A minibinder for ankyrin repeat and EF-hand domain-containing protein 1

The surface covered by this binder lies toward the N-terminal end of the target, ankyrin repeat and EF-hand domain-containing protein 1. It is mostly helical, with leucines, a valine and a tyrosine exposed among basic and polar side chains. The starting design, a 93-residue minibinder, met it chiefly with helices 1, 4 and 5.

Target sequence: MLPVDNRLRKLQIYKLLQCVHQKDKKQIEKLVQNGFPNLINFTEPMEGHSALHLACIKNDTDMCSFLLEQGAHPDVQDNMGRTPAMRAAALGHEVVLDLLAKAEADMTAVDNERKGYRSHSLNGSRKRRRS

Starting binder sequence: MEELDYDEFKKTFKKKLGEESEDIVEEAFELSKEIRKILKRNPGKKKEGFEEVLKKHSDKLSEEQKKQIKLMIDLGEDDIDFLILLLVMMFID

Structure prediction before any mutation:
Amino acid sequence: MLPVDNRLRKLQIYKLLQCVHQKDKKQIEKLVQNGFPNLINFTEPMEGHSALHLACIKNDTDMCSFLLEQGAHPDVQDNMGRTPAMRAAALGHEVVLDLLAKAEADMTAVDNERKGYRSHSLNGSRKRRRS
Amino acid sequence: MEELDYDEFKKTFKKKLGEESEDIVEEAFELSKEIRKILKRNPGKKKEGFEEVLKKHSDKLSEEQKKQIKLMIDLGEDDIDFLILLLVMMFID
């Protein structure tokens, strides 16, 4: 049997994802502020989705921006090793992908990468050998 | 508040807690039935029913754990299935 704190963490990520699905920013803030530390980046057991993964898969640009403001890490990996940007790219969610790329622009120190975001993948270019 | 079908309960339970929870699902299901009985005694007052269950079982919980559980009760007040799962997970041995 899992310790109580581990069980609470799993239920808190479940509730957070439920709030993301319902677009309830107030409850997201309350849960992130009062729940376990780093909850915004927790992943659920079945697919390994974080809150940001879910918002990106749903093409919810407003929620993606909100979760990033709440401290969501843009490179959290799901159970298949995919980041939220990889999921957005695979699904053709271009506005969400642009938002994520902009949040990651400072990591690559590349100022004019906007012409590449129609590729729909962070992993799909020769640029990864320069990082 | 109707009793959950065992197969539906098992599916939801494993989805939220992972496959390693298989060992406790039968015990969790029986506890969920007990919790539903308590909630039936408090119709229309779901939050008070959940707090009654928390109070009954709280002697083995830290004050921080109680605070976290009360947060989850407050956040989940319209989702009876979630709240039953919460209490089952907190009090299953």

The structures and binding effects described here, however plausible, were computed and not measured. Each trial applied a pair of mutations to the running best and was judged against it.

1. Q68S with F82L was predicted to bind far worse. Gln68, on binder helix 4, had hydrogen-bonded to the target's Gln12 and the backbone of its Asn34 while resting on Gly35. Serine kept the Gln12 bond and met target Leu8, but no longer reached Asn34 or Gly35. On binder helix 5, Phe82 had lain against target Tyr14 and Lys15, whereas leucine only grazed Leu11. Both smaller side chains gave up surface, and either could have caused the decline.

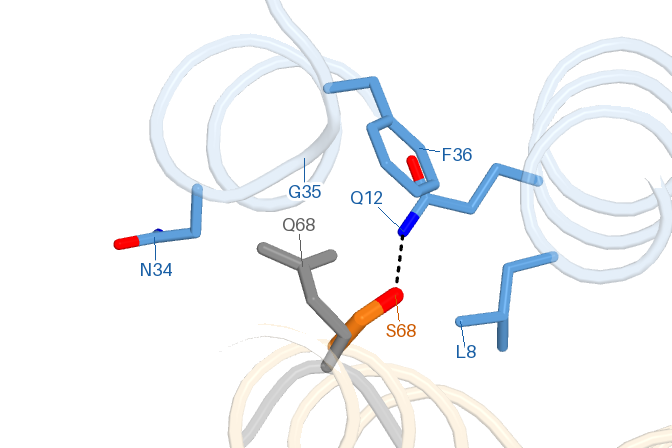
Q68S with target Leu8, Gln12, Asn34, Gly35 and Phe36; in the close-ups, the old side chain is gray, the new one orange and target residues blue. The close-ups each come from a single predicted structure, whose polar contacts are dashed; the text goes by what most predictions agree on, which may be fewer bonds.

2. L71F and G76M, both on binder helix 4, were predicted to impair binding. Leu71 had packed against target Lys30 and Asn34, and phenylalanine traded Lys30 for Leu31. Methionine filled space that Gly76 had left against target Lys15 and Leu31, but the binder's Met72 and Leu75 lost their packing and backbone hydrogen bond, respectively, with Lys15. The added bulk may have displaced useful contacts. The starting design remained the running best.

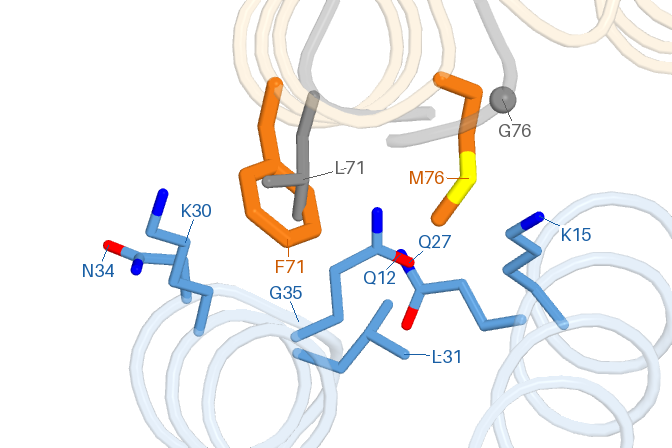
L71F and G76M with target Gln12, Lys15, Gln27, Lys30, Leu31, Asn34 and Gly35.

3. With K16I and D93N, the design was predicted to bind better, and both mutations were carried forward. Lys16, on binder helix 1, had packed only against target Tyr14. Isoleucine added Lys10 and Leu11, and the binder's Thr12 also settled onto Tyr14. A branched hydrocarbon plausibly suited these ring and aliphatic surfaces better than a positive charge near Lys10. The binder's terminal residue 93 just brushed target Met1 before and after, so the contacts pointed to Ile16, although the pairing left that unproven.

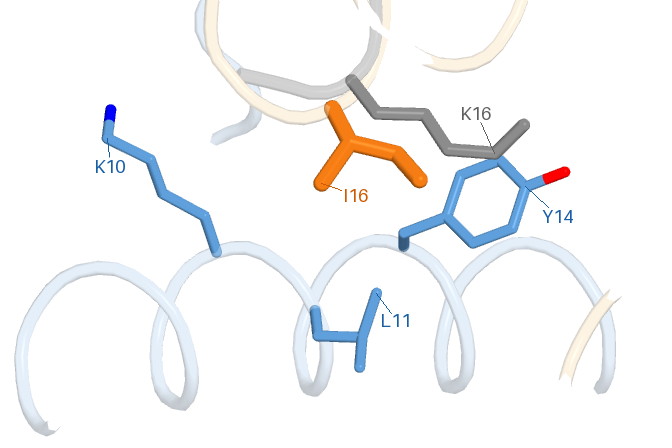
K16I with target Lys10, Leu11 and Tyr14.

4. Predicted binding was much worse with Q68Y and L71H, and neither was kept. The binder's Tyr68 still hydrogen-bonded to target Gln12, but lost the bond to the Asn34 backbone and the packing on Gly35 and Phe36. Its His71 scarcely touched Asn34 and left Lys30. These rigid rings apparently followed the target's contour less well than glutamine and leucine had.

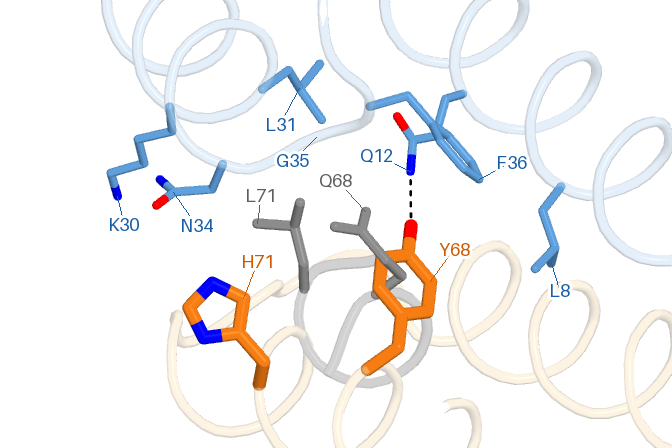
Q68Y and L71H with target Leu8, Gln12, Lys30, Leu31, Asn34, Gly35 and Phe36.

5. G76Q together with M90V left predicted binding about the same, so the running best stood. Glutamine on binder helix 4 packed against target Lys15, which glycine had hardly touched. On helix 5, the short valine only skimmed target Val4, Arg7 and Leu8, where Met90 had packed against the latter two. A gain may have offset a loss, or neither position mattered much.

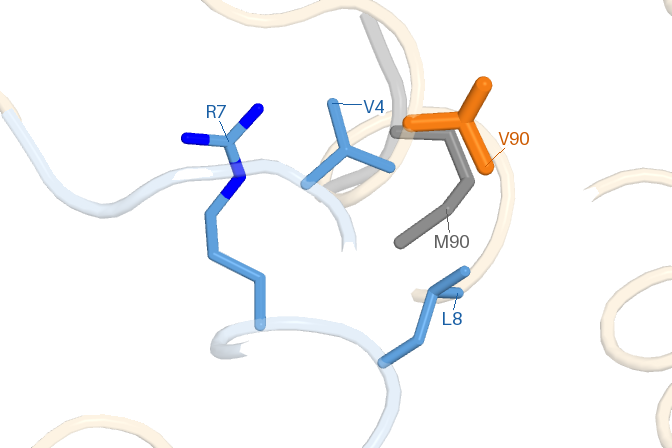
M90V with target Val4, Arg7 and Leu8.

6. The G18F, L86H variant was predicted to bind far worse and was set aside. Phe18, in a binder loop, packed on target Met46, and His86, on helix 5, pressed against target Leu8 and Leu11; the original residues had made only glancing contact. The whole pose shifted, forming salt bridges to target Arg7 and Lys15 while breaking the hydrogen bond from binder Gln65 to target Asp5. Burying a polar ring against leucines, or losing a flexible loop glycine, could have outweighed the new contacts.

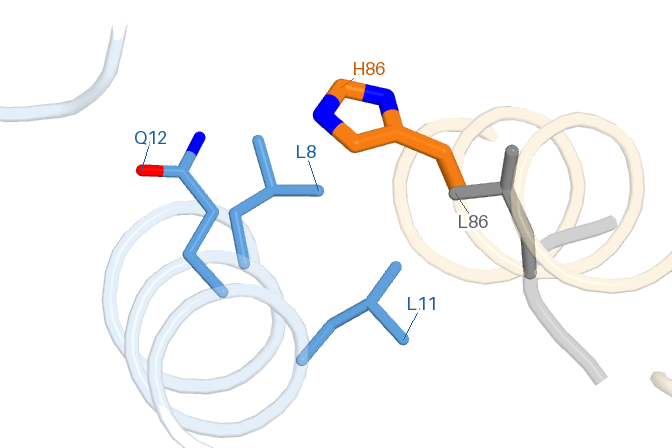
L86H with target Leu8, Leu11 and Gln12.

7. M72L and L87F were predicted to improve binding, and this variant became the running best. Met72, on binder helix 4, had spanned target Leu11, Gln12 and Lys15. Leucine packed only on Gln12, although the neighboring Leu71 gained target Leu31. Binder residue 87, on helix 5, had no lasting target contact in either form. The contacts did not explain the gain, which might have come from better packing within the binder.

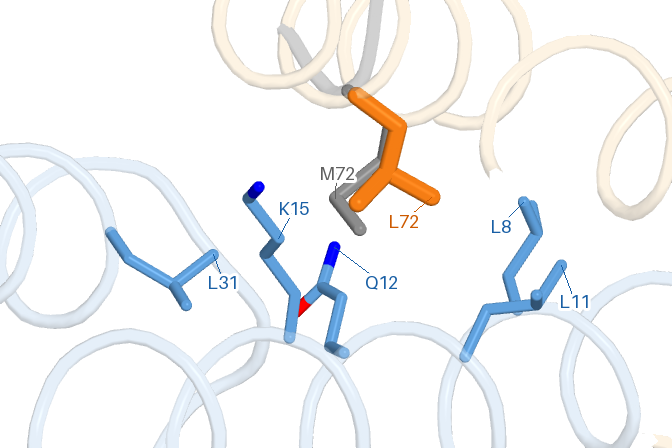
M72L with target Leu8, Leu11, Gln12, Lys15 and Leu31.

8. Shortening two side chains on binder helix 5, through L86A and M89S, was predicted to impair binding. Ser89 kept the backbone hydrogen bond to target Arg7 and packed against that residue, but gave up methionine's contact with Leu11. Ala86 moved onto Leu11, while the binder's Ile16 lost target Lys10 and its Ile69 lost Leu8. Small side chains probably covered this hydrophobic stretch less well, and both mutations were dropped.

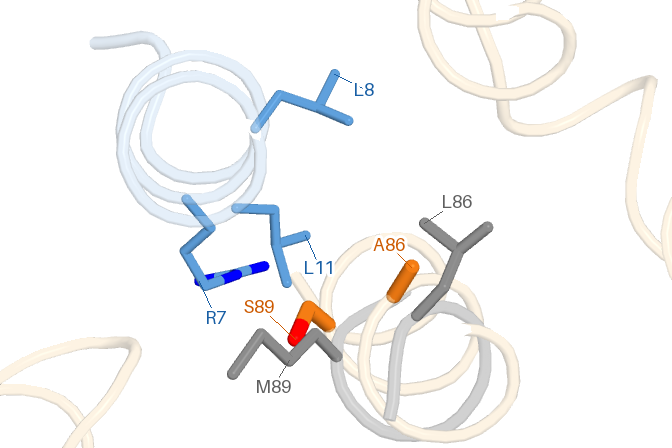
M89S and L86A with target Arg7, Leu8 and Leu11.

9. Q65W with L72Q, on binder helix 4, was predicted to bind worse and was not retained. Tryptophan spread over target Val4, Asp5 and Leu8, but lacked the hydrogen bond Gln65 had made to Asp5. Gln72 replaced leucine's packing on target Gln12 with a hydrogen bond, and binder Met89 lost target Leu11. An amide at 72 may have cost more to remove from water than its bond repaid, though the bulky tryptophan could equally have been responsible.

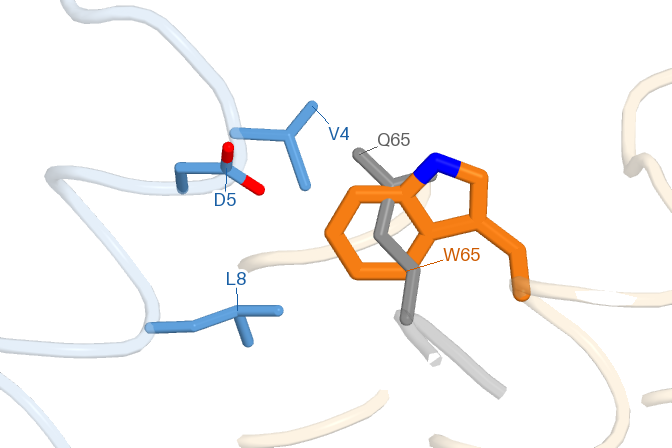
Q65W with target Val4, Asp5 and Leu8.

10. Q65A and D74M made essentially no difference to predicted binding, and the running best was unchanged. On binder helix 4, alanine gave up the Val4 packing and Asp5 hydrogen bond to the target, and methionine barely reached target Lys30, with which Asp74 had formed a salt bridge. Those polar links therefore seemed dispensable, perhaps because water competed for them. New packing by binder Leu17 on target Arg7 and Lys10 may also have compensated.

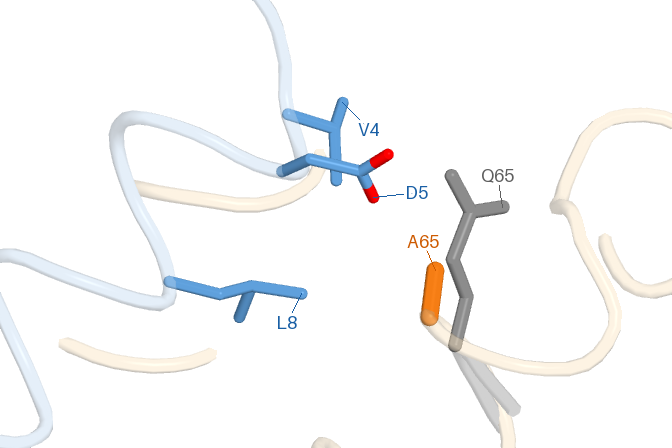
Q65A with target Val4, Asp5 and Leu8.

11. The design carrying L86M and M89F was predicted to bind worse and was discarded. On binder helix 5, Met86 packed on target Leu11, and Phe89 covered Arg7, Lys10 and Leu11. The backbone hydrogen bond from binder residue 89 to Arg7 disappeared, however. Since trial 8 had kept that bond and also declined, it could not be the whole story at this position; the larger ring may have fitted poorly despite touching more.

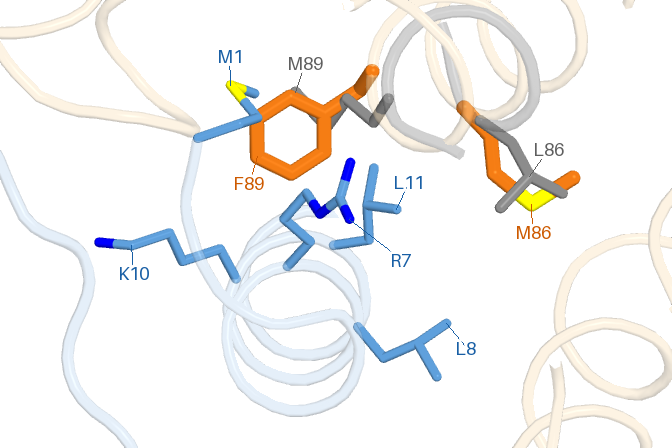
M89F and L86M with target Met1, Arg7, Leu8, Lys10 and Leu11.

12. L17E with L72F was predicted to impair binding severely and went no further. Leu17, on binder helix 1, had lightly touched target Met1, Leu2, Lys10 and Pro45, and binder Leu72 had packed on target Gln12. No reliable binding arrangement emerged for the variant, so its contacts could not be read. A charge in a largely nonpolar setting or crowding by the ring were possible causes.

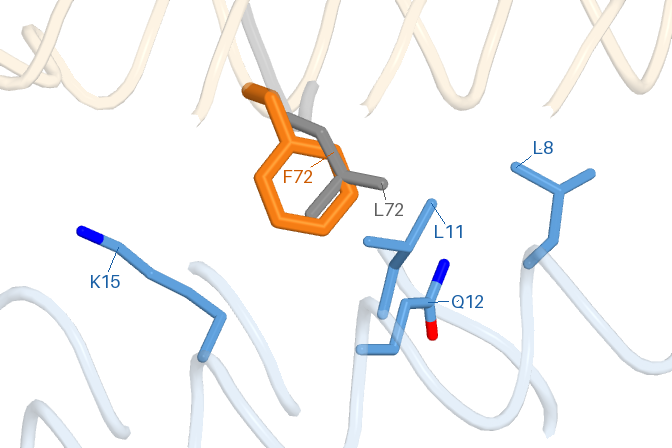
L72F with target Leu8, Leu11, Gln12 and Lys15.

13. Binding was predicted to be worse with L71I and N93V, so neither was adopted. The binder's Leu71 had bridged target Lys30, Leu31 and Asn34, but isoleucine retained only Asn34. Binder residue 93 still just grazed target Met1. Shape seemed the likelier cause, since isoleucine is as hydrophobic as leucine but branches closer to the backbone.

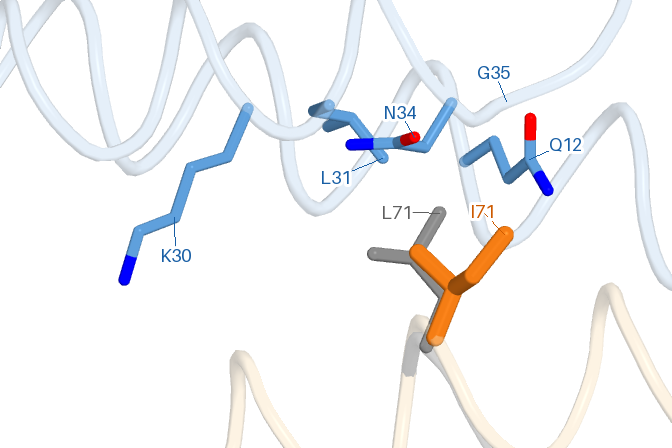
L71I with target Gln12, Lys30, Leu31, Asn34 and Gly35.

14. M89K plus N93H was predicted to bind much worse, leaving the running best in place. The binder's Lys89 preserved the backbone hydrogen bond to target Arg7 and the packing on Leu11, and His93 remained marginal at target Met1. Yet binder Ile16 came off target Lys10 and Leu11, and binder Thr12 left Tyr14. A positive charge near the target's Arg7 and Lys10 may have disturbed the neighboring helix 1 contacts.

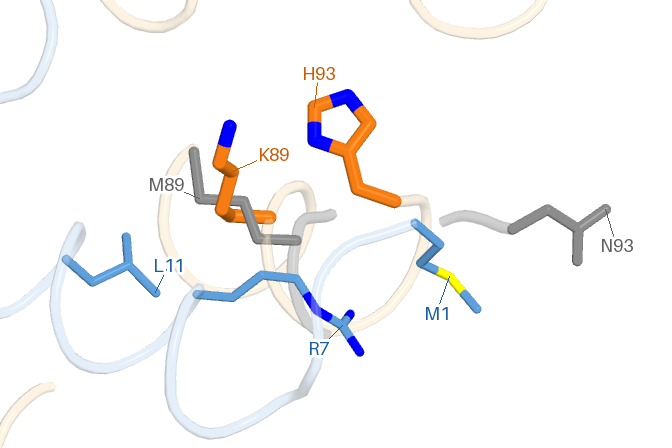
M89K and N93H with target Met1, Arg7 and Leu11.

15. I69P and D79L were predicted to impair binding greatly and were abandoned. Ile69, within binder helix 4, had packed on target Leu8, while Asp79, in a binder loop, had lain loosely by target Lys15 and Gln18. The variant could not be placed on the target with confidence. Proline, which interrupts helical hydrogen bonding, was the stronger suspect, though losing an acid near Lys15 might have contributed.

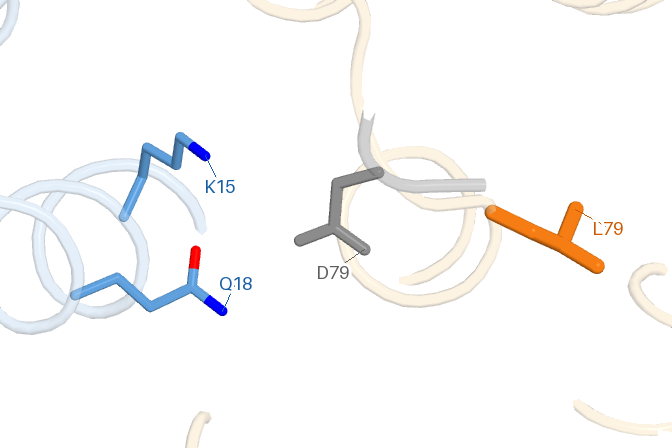
D79L with target Lys15 and Gln18, the variant overlaid on the earlier design's pose.

16. Combining I16K with E20S gave a design predicted to bind far worse, and it was not kept. The restored binder Lys16 packed only on target Tyr14, surrendering Lys10 and Leu11, and binder Thr12 lost Tyr14. In a binder loop, Glu20 had only brushed target Leu2, and serine made no lasting contact. This mirrored trial 3 and supported a hydrophobic residue at 16, again without isolating it.

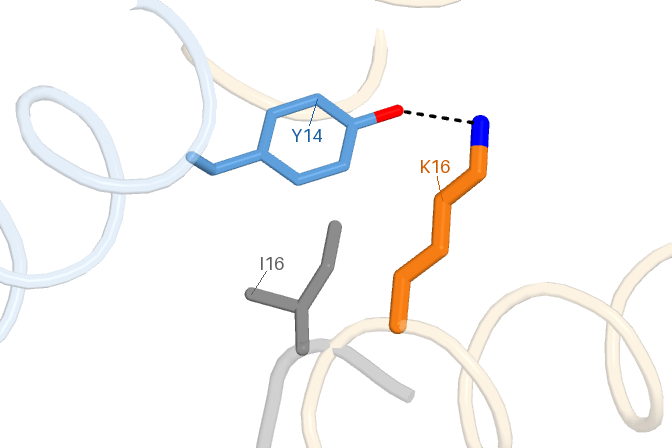
I16K with target Tyr14, the old binder overlaid on the new pose.

17. E20Q with Q68M was predicted to bind about as well as the running best and did not replace it. The binder's Gln20 lost the faint contact with target Leu2. Its Met68 gave up the hydrogen bonds to target Gln12 and Asn34 but still packed on Gly35 and Phe36. Serine and tyrosine had done the reverse, keeping the Gln12 bond without that packing, which suggested that reaching this target loop mattered more than polarity.

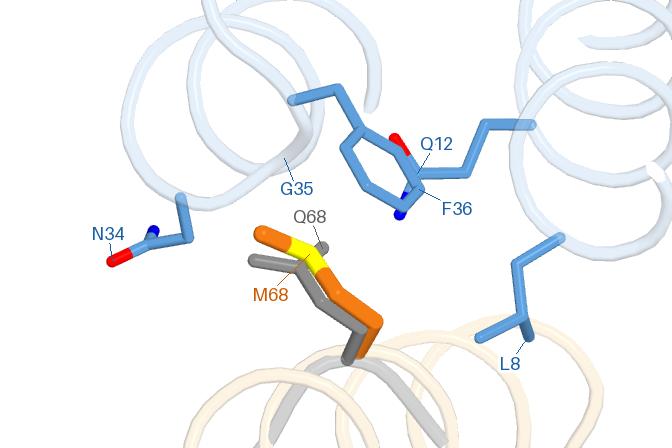
Q68M with target Leu8, Gln12, Asn34, Gly35 and Phe36.

The best design overall came from trial 7 and carried K16I, M72L, L87F and D93N. It was predicted to bind far better than the start, with a confidently modelled interface.

Final binder sequence: MEELDYDEFKKTFKKILGEESEDIVEEAFELSKEIRKILKRNPGKKKEGFEEVLKKHSDKLSEEQKKQIKLLIDLGEDDIDFLILLFVMMFIN

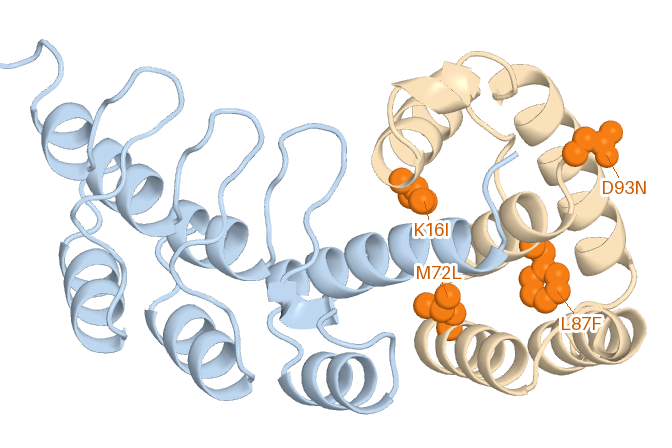
The final complex, with the target pale blue, the binder pale orange and side chains that differ from the start as orange spheres.

For this target, the predictions favored well-fitted, mostly nonpolar packing, though every preference was inferred from paired mutations. On binder helix 1, that meant isoleucine at 16 against target Lys10, Leu11 and Tyr14. On helix 4, it meant a long, flexible glutamine or methionine at 68 reaching target Gly35 and Phe36, leucine at 71 across Lys30, Leu31 and Asn34, and leucine at 72 on Gln12. Binder Ile69 on target Leu8 and binder Leu75 on Gln27, Lys30 and Leu31 completed that face. On helix 5, the favored set was phenylalanine at 82 over target Tyr14 and Lys15, leucine at 86, methionine at 89 by Arg7 and Leu11, and phenylalanine at 87 away from the interface. The polar links from binder positions 65 and 74 appeared negotiable. The predictions argued against lysine at binder positions 16 and 89, proline within helix 4, aromatic rings at 68, 71 or 72, and trimming side chains that reached the target's Leu11, Tyr14 or Gly35.